User: The target is a Rieske domain-containing protein from Nitrososphaerota, possibly just one domain of it, and the binder is a nanobody.

Target: MKTSLKENDVKEGKLVKVGIDKKSIVLTRVTGKLYAMDSVCSHKGGPLEQGKLEGYNLICPWHGGHFDIRNAKASPSTHWVTDLHSYPVSVDSADGKISVDTG

Starting nanobody: QVQLVETGGGLVQAGGSLRLSCAASGRTSSINTMAWFRQAPGTEREFVALITIFGNTDYADSVKGRFVISRDNDKNMAYLQMNSLKSEDTAIYYCGAPGPGFLDVGGTEEFYAYWGQGTQVTVSS

Structure prediction before any mutation:
């Protein structure tokens, strides 16, 4: 669980990619809260950090797979994608850096 | 793609200072983090310092308080000011950058896709 990013480096609605524990993770802020999930789309490996976020709905830029950013569940309406993993996010009170719990 | 070139290495007495530079060229808009690693003979390459495009820094414990990383985003340059040098700091120093799309990967070498050829730093006692 280690990023060099501070809490305010991740702006509302912006999608950024981080590497943690050999995992590629997309990080964002929605209504002030930070969320993290796998950044590689389950269909053809599309880069979710280059997608579109509409509310909690993360849309892959390649073939339009929909994922809920809160739990990384695939939308039933985009049946060509399957569920991904979401990860707990915290902010270190001492230095303000973002941590992601990858298990 | 992206090319990284280190300069500024050399021979210095223990307790002295050196400043390393890393110039990035090519598709530099894809570079969000720049980092320094080092490798002494017979050892694995180890993380030294990084700086994100936002100016956030992180350091290996062995160099904290002695080394300062900085960057000039307009010139695509990163700098490592090395103070209070010790013989243990003798190594080839490499500039590295993560693969495209990564904002931050920390000191995890496997995420770094672009590397310079290295510059030798030798600290004599």
């Amino acid at each position: 669980m280690k990023t060099s990013l501070k809490e305010n480096d991740v702006k509302e609605g912006k999608l950024v990619k981080v590497g943690i524990d050999k995992k590629s993770i997309v990080l964002t802020r929605v209504t002030g809260k930070l969320y993290a999930m796998d950044s590689v789309c389950s269909h053809k490996g599309g880069p979710l950090e280059q997608g579109k976020l509409e509310g909690y709905n993360l849309i892959c830029p390649w073939h339009g797979g929909h994922f809920d950013i809160r739990n990384a569940k695939a939308s039933p309406s985009t049946h060509w994608v399957t569920d991904l993993h979401s990860y707990p996010v915290s902010v270190d009170s001492a230095d303000g850096k973002i941590s992601v719990d990858t298990g | 793609q992206v090319q990284l070139v280190e300069t500024g290495g050399g021979l210095v007495q223990a307790g002295g200072s050196l400043r390393l530079s890393c110039a990035a060229s090519g598709r530099t808009s894809s570079i969000n983090t720049m980092a320094w690693f080092r490798q002494a003979p017979g050892t694995e390459r180890e993380f030294v310092a990084l700086i994100t495009i936002f100016g956030n820094t992180d350091y290996a414990d062995s160099v904290k308080g002695r080394f300062v990383i900085s960057r000039d985003n307009d010139k695509n340059m990163a700098y490592l000011q090395m103070n209070s040098l010790k013989s243990e700091d003798t190594a080839i120093y490499y500039c590295g950058a993560p693969g495209p799309g990564f904002l931050d990967v920390g000191g995890t070498e496997e995420f770094y896709a672009y590397w310079g050829q290295g510059t030798q730093v030798t600290v004599s006692s």

Where do they meet?

Expert: The site spans the target's N-terminal residues through D9, the strands and lysine-rich turn from V16 to S24, and K97. The nanobody reaches it with CDR2 and CDR3. Numbering is sequential along each chain, not an antibody scheme. All structures and binding effects here are computed, not measured.

User: Binder F111 in CDR3 rests against target G19, K22 and K23. Does F111N improve recognition?

Expert: No, predicted recognition worsens greatly. Asparagine only grazes target G19 through K22, probably lacking the surface to cover this turn.

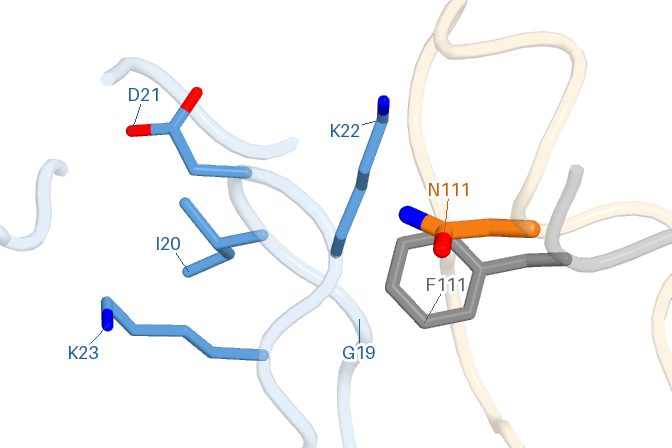
F111N beside target G19 to K23, with the old side chain gray, the new one orange and target residues blue. The close-ups each come from a single predicted structure, whose polar contacts are dashed; the text goes by what most predictions agree on, which may be fewer bonds.

User: Binder F54 in CDR2 lies on target L5 and D9. Is F54G better, worse or a tie?

Expert: Worse, as modelled. Glycine makes no lasting contact, suggesting that the ring's cover over L5 matters.

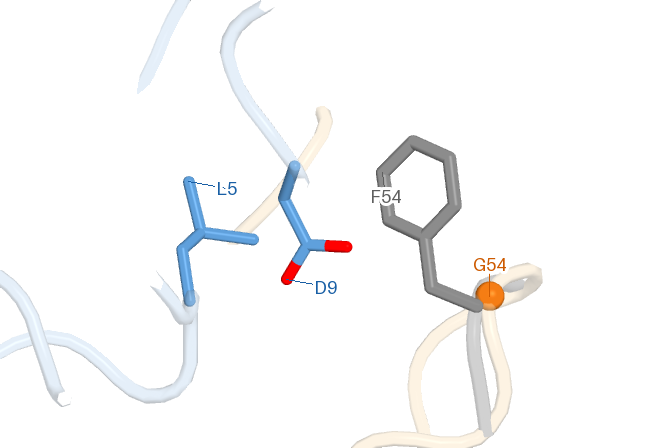
F54G beside target L5 and D9.

User: Binder D58 in CDR2 brushes target S4 and K97. Is the effect of D58N on affinity positive, negative or null?

Expert: About null in the prediction. Asparagine stays just as loosely in touch with both, so removing the charge seems to matter little in this parent.

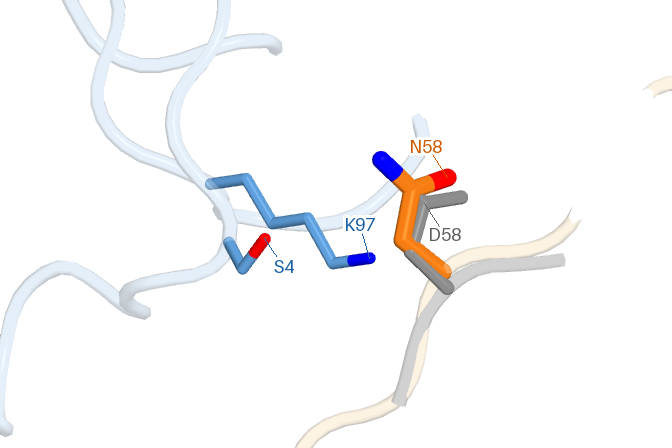
D58N beside target S4 and K97.

User: Binder F54 covers target L5 and D9, and V105 in CDR3 sits on target G19. Is F54Y+V105L beneficial?

Expert: No, it is predicted to be highly detrimental. The complex cannot be modelled reliably, so contacts cannot show which enlarged side chain is responsible.

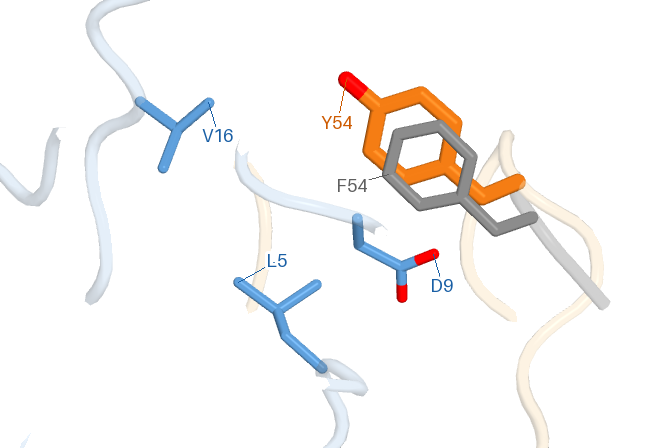
F54Y beside target L5, D9 and V16.

User: Binder P98 and E109 in CDR3 make no regular target contact. Does P98L+E109P weaken or strengthen association?

Expert: It weakens the predicted association. Neither new residue engages the target, so contacts do not explain this. Removing one proline and adding another may reshape the loop.

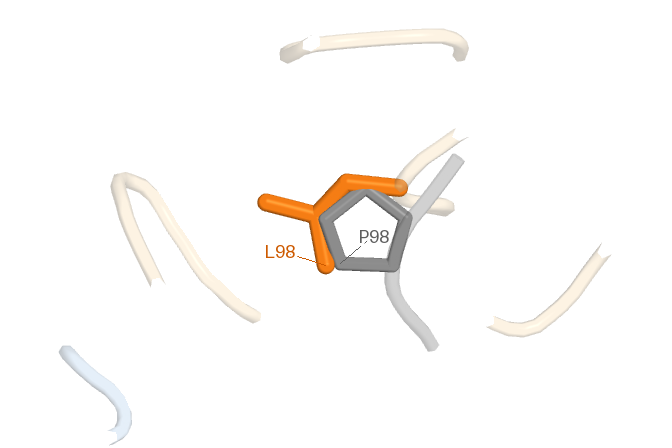
P98L, with no target residue near enough to draw.

User: Binder V105 and F111 share target G19, and F111 also meets K22 and K23. Should V105E+F111W bind worse than the parent?

Expert: Yes, it is expected to bind far worse. No dependable binding arrangement emerges. A buried charge or an oversized ring could be responsible.

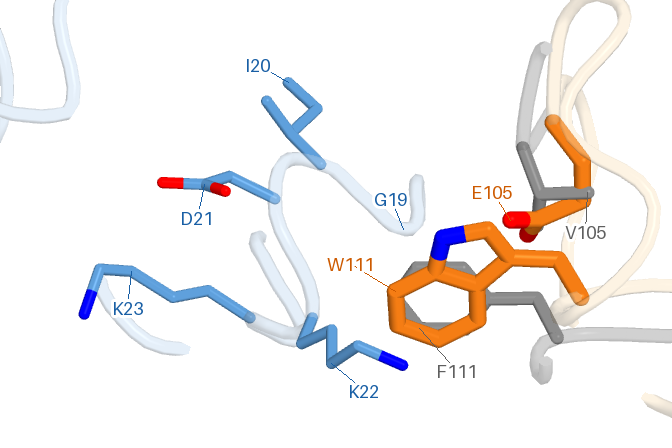
V105E+F111W beside target G19 to K23.

User: Binder T52 in CDR2 skims target S4 and L5, while F111 covers the turn. Does T52S+F111R improve recognition?

Expert: No, predicted recognition worsens. Arginine leans on target K22 and hydrogen-bonds to S24 and the backbone of D21 to K23, but binder S52 has no stable contact and V105 leaves target G19. The new bonds apparently do not repay the losses.

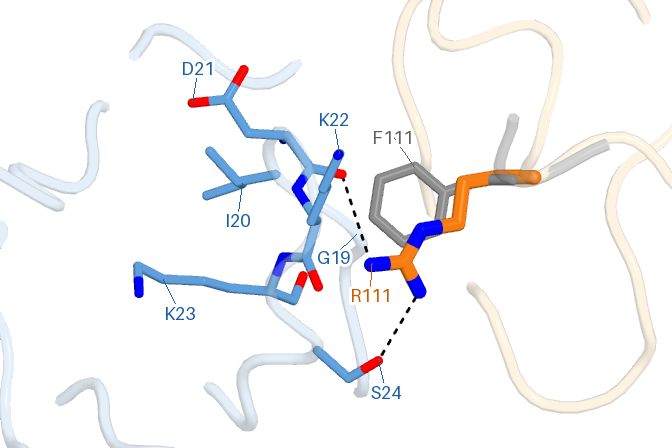
F111R beside target G19 to S24.

User: Binder E110 forms a salt bridge with target K22, which F111 also touches. How does E110D+F111D rate: better, worse or tie?

Expert: Far worse, by prediction. The salt bridge survives, but D111 hardly reaches target G19, D21 and K22. Negative charge seems a poor substitute for the ring, even near lysines, though neither edit is isolated.

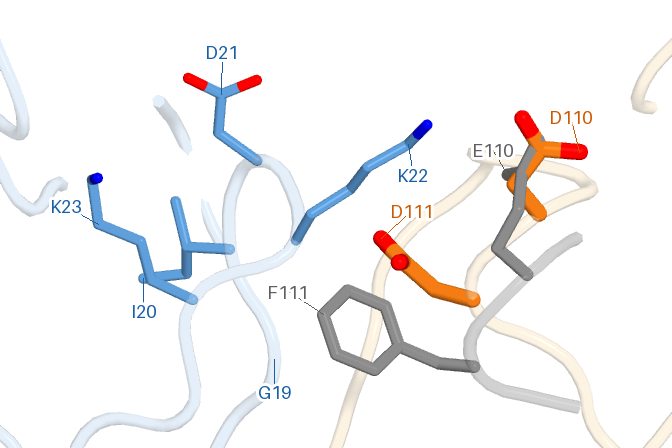
E110D+F111D beside target G19 to K23.

User: Binder N56 in CDR2 hydrogen-bonds to target D9 and the S4 backbone, and V105 rests on target G19. Is N56Q+V105L positive, negative or null for affinity?

Expert: Strongly negative in the prediction, with no trustworthy placement of the binder. V105L is common to this variant and F54Y+V105L, hinting at crowding near G19, but the longer glutamine could also misalign the hydrogen bonds.

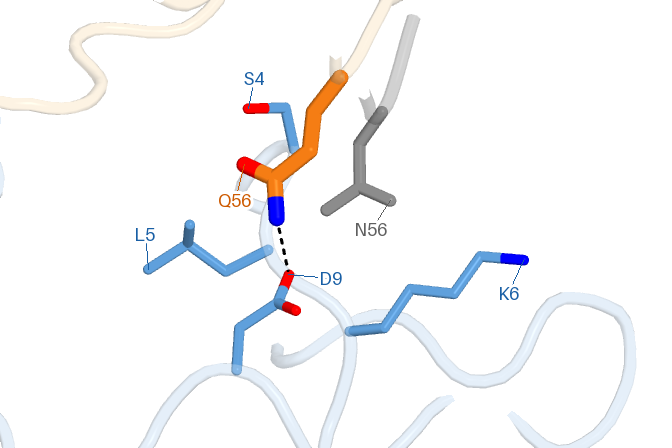
N56Q beside target S4, L5, K6 and D9.

User: Binder G101 in CDR3 grazes target K17. Does G101K benefit engagement?

Expert: No, it is computed to be inconsequential. Lysine only brushes target K17, E49 and Q50, forming no steady salt bridge, probably because it sits at the interface rim.

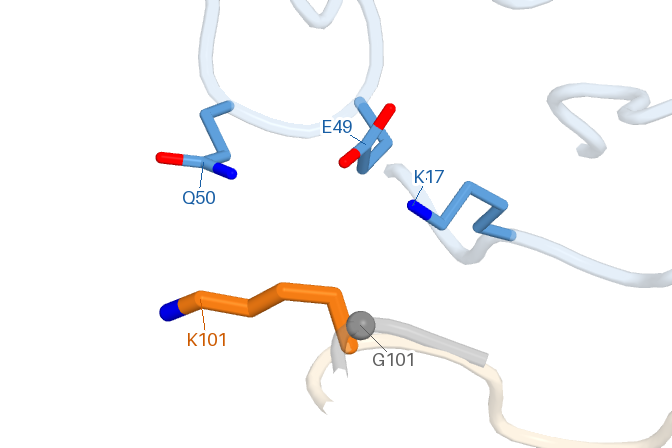
G101K beside target K17, E49 and Q50.

User: Binder L50 in CDR2 lightly touches target S4. Does L50Y weaken or strengthen association?

Expert: It sharply weakens the predicted association. The binder's placement becomes too uncertain to read contacts. Tyrosine may simply be too bulky here.

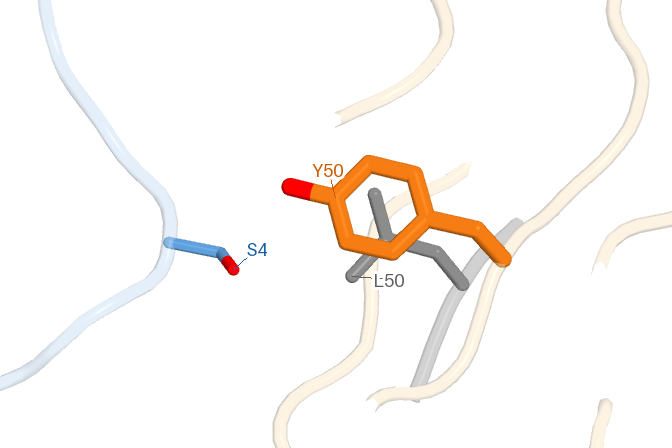
L50Y beside target S4.

User: Binder F54 lies on target L5 and D9, and G106 in CDR3 skims target S4. Should F54I+G106S bind worse than the parent?

Expert: Yes, worse binding is expected. Isoleucine keeps target D9 but loses L5, while binder T57 and V105 lose target K97 and G19, respectively. These losses seem to outweigh a backbone hydrogen bond from S106 to target G19 and added packing elsewhere.

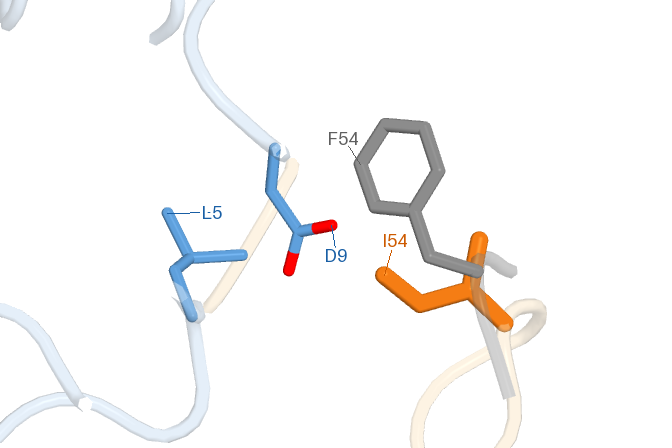
F54I beside target L5 and D9.

User: Binder D104 in CDR3 lies against target S4 and L5, hydrogen-bonds to S4, and pairs backbones with G19. Does D104F improve recognition?

Expert: No, predicted recognition is about unchanged. The ring contacts target T3, S4, L5 and V18, and the backbone pairing stays. Binder G106 gains a bond to target G19 as V105 loses contact there. Broader packing may just offset the lost S4 hydrogen bonds.

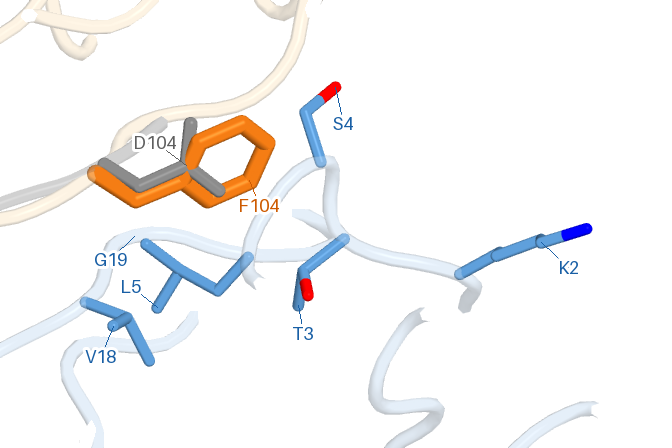
D104F beside target K2 to L5, V18 and G19.

User: Take the same binder D104, with its contacts to target S4, L5 and G19. Is D104W better, worse or a tie?

Expert: Better, as modelled, and it becomes the parent. Tryptophan spreads over target T3, S4, L5, V18 and I20, keeps the G19 backbone bond and hydrogen-bonds to S4. Indole, a large ring system with an NH donor, plausibly combines the packing and polar contact that phenylalanine and aspartate offer separately.

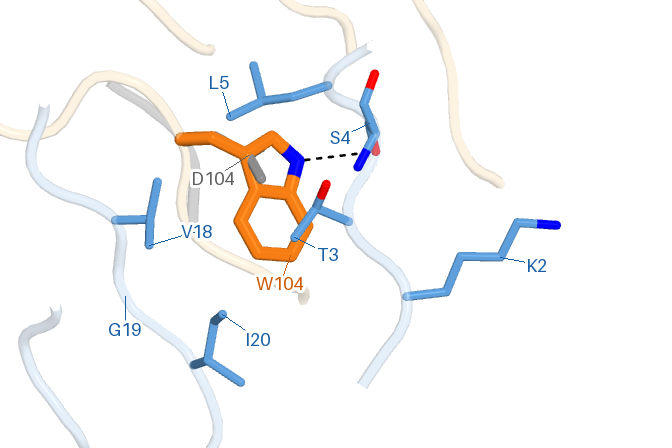
D104W beside target K2 to L5 and V18 to I20.

User: Binder T52 skims target S4 and L5, and F102 in CDR3 covers target K17, V18, G19 and S24. Is T52D+F102W positive, negative or null for affinity?

Expert: Positive in the prediction, so both edits join D104W in the parent. D52 hydrogen-bonds to target S4, despite the like charge of target D9 nearby. W102 covers the same residues with a larger ring, and binder T108 now meets target K22. Either edit could supply the gain.

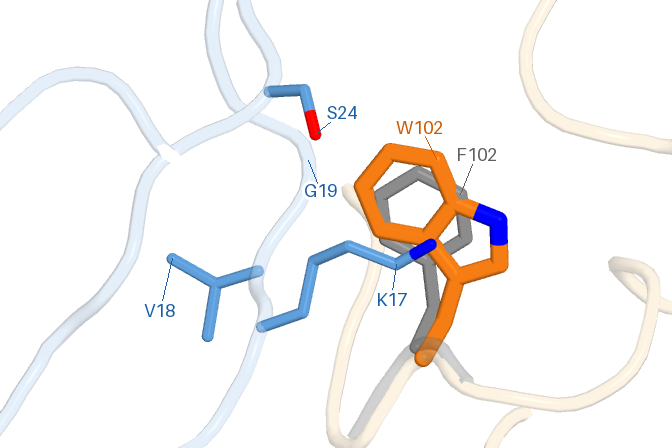
F102W beside target K17, V18, G19 and S24.

User: In this parent, binder D58 only brushes target S4. Is D58N beneficial here?

Expert: Yes, it is predicted to be beneficial and is carried forward. Asparagine rests on target S4 and hydrogen-bonds to K97 and the K2 backbone, while binder N56 gains contact with target K6. Since this edit tied earlier, the intervening edits may position it better, or D52 may make shedding a nearby negative charge worthwhile.

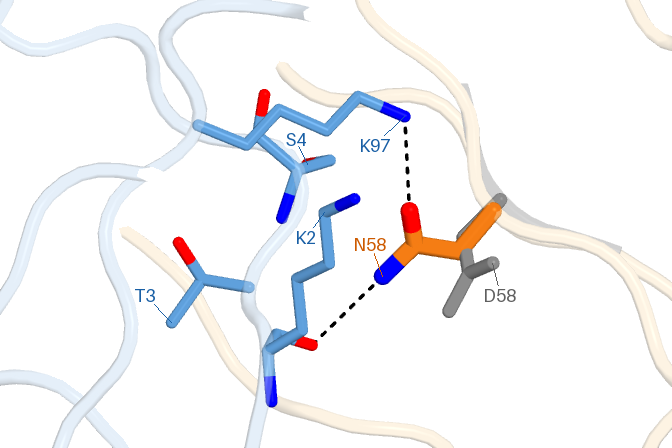
D58N beside target K2, T3, S4 and K97.

User: Binder N58 holds target K2, S4 and K97, while W104 spans target T3 to L5 and V18 to I20. Does N58S+W104N weaken or strengthen association?

Expert: It greatly weakens the predicted association. Serine merely grazes target S4. N104 keeps target L5 and the bonds to S4 and G19, but loses T3, V18 and I20. Binder D52 and N56 also lose their bonds to S4. Shrinking both side chains seems to loosen the whole network.

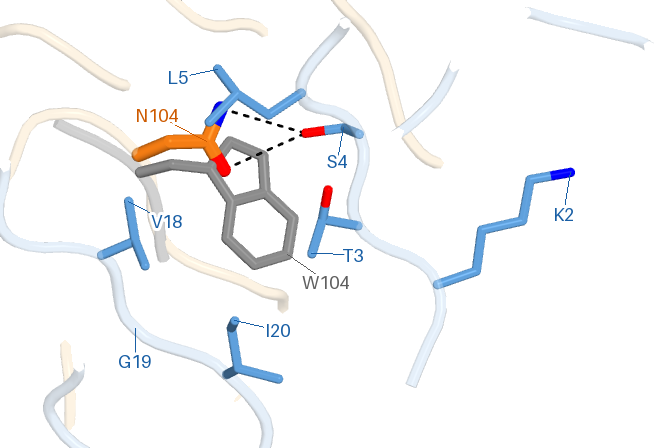
W104N beside target K2 to L5 and V18 to I20.

User: Binder G101 still grazes target K17. Should G101F bind worse than the parent?

Expert: No, about the same binding is expected, and the parent stays. The ring only skims target K17 and Q50, again suggesting a rim position.

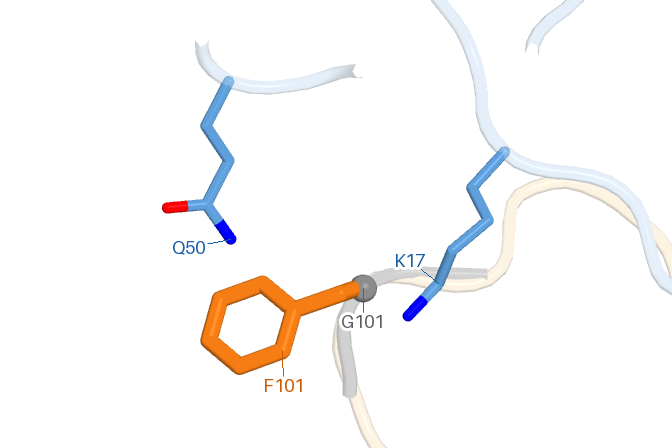
G101F beside target K17 and Q50.

User: Which design is best overall?

Expert: T52D+D58N+F102W+D104W, which has a confidently modelled interface and is predicted to bind far better than the start.

Its sequence: QVQLVETGGGLVQAGGSLRLSCAASGRTSSINTMAWFRQAPGTEREFVALIDIFGNTNYADSVKGRFVISRDNDKNMAYLQMNSLKSEDTAIYYCGAPGPGWLWVGGTEEFYAYWGQGTQVTVSS

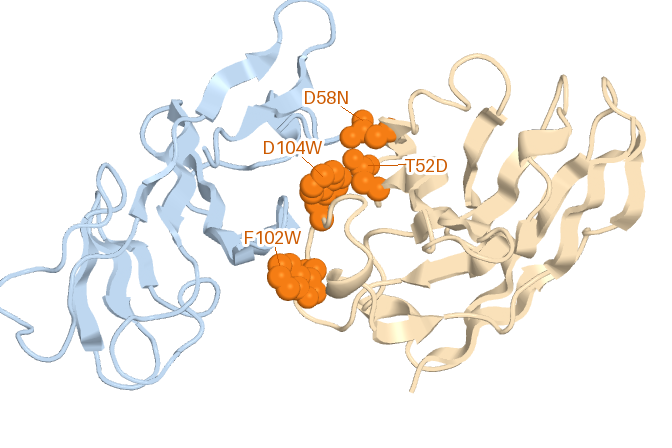
The whole final complex, with the target pale blue, the binder pale orange and side chains that differ from the start as orange spheres.

User: What does this target want from a binder?

Expert: The predictions favor a CDR3 that pairs its backbone with a target strand, L103 with target K17 and both W104 and G106 with target G19, surrounded by large rings. Tryptophan at 104 bridges the target's N-terminus and that strand while bonding to S4. An aromatic at 102 covers the strand, and phenylalanine at 111 covers the turn.

In CDR2, they favor phenylalanine at 54 over target L5, amid a polar network: D52 bonds to target S4, N56 to S4 and D9, the T57 backbone to K97, and N58 to K2 and K97. Asparagine at 58 helps only in the edited background, while position 101 tolerates larger residues without gain.

They disfavor removing the rings at 54 or 111, or placing tyrosine at 50. Changing V105, lengthening N56, shrinking 58 and 104, and moving CDR3 prolines also look risky, though that evidence comes only from paired edits.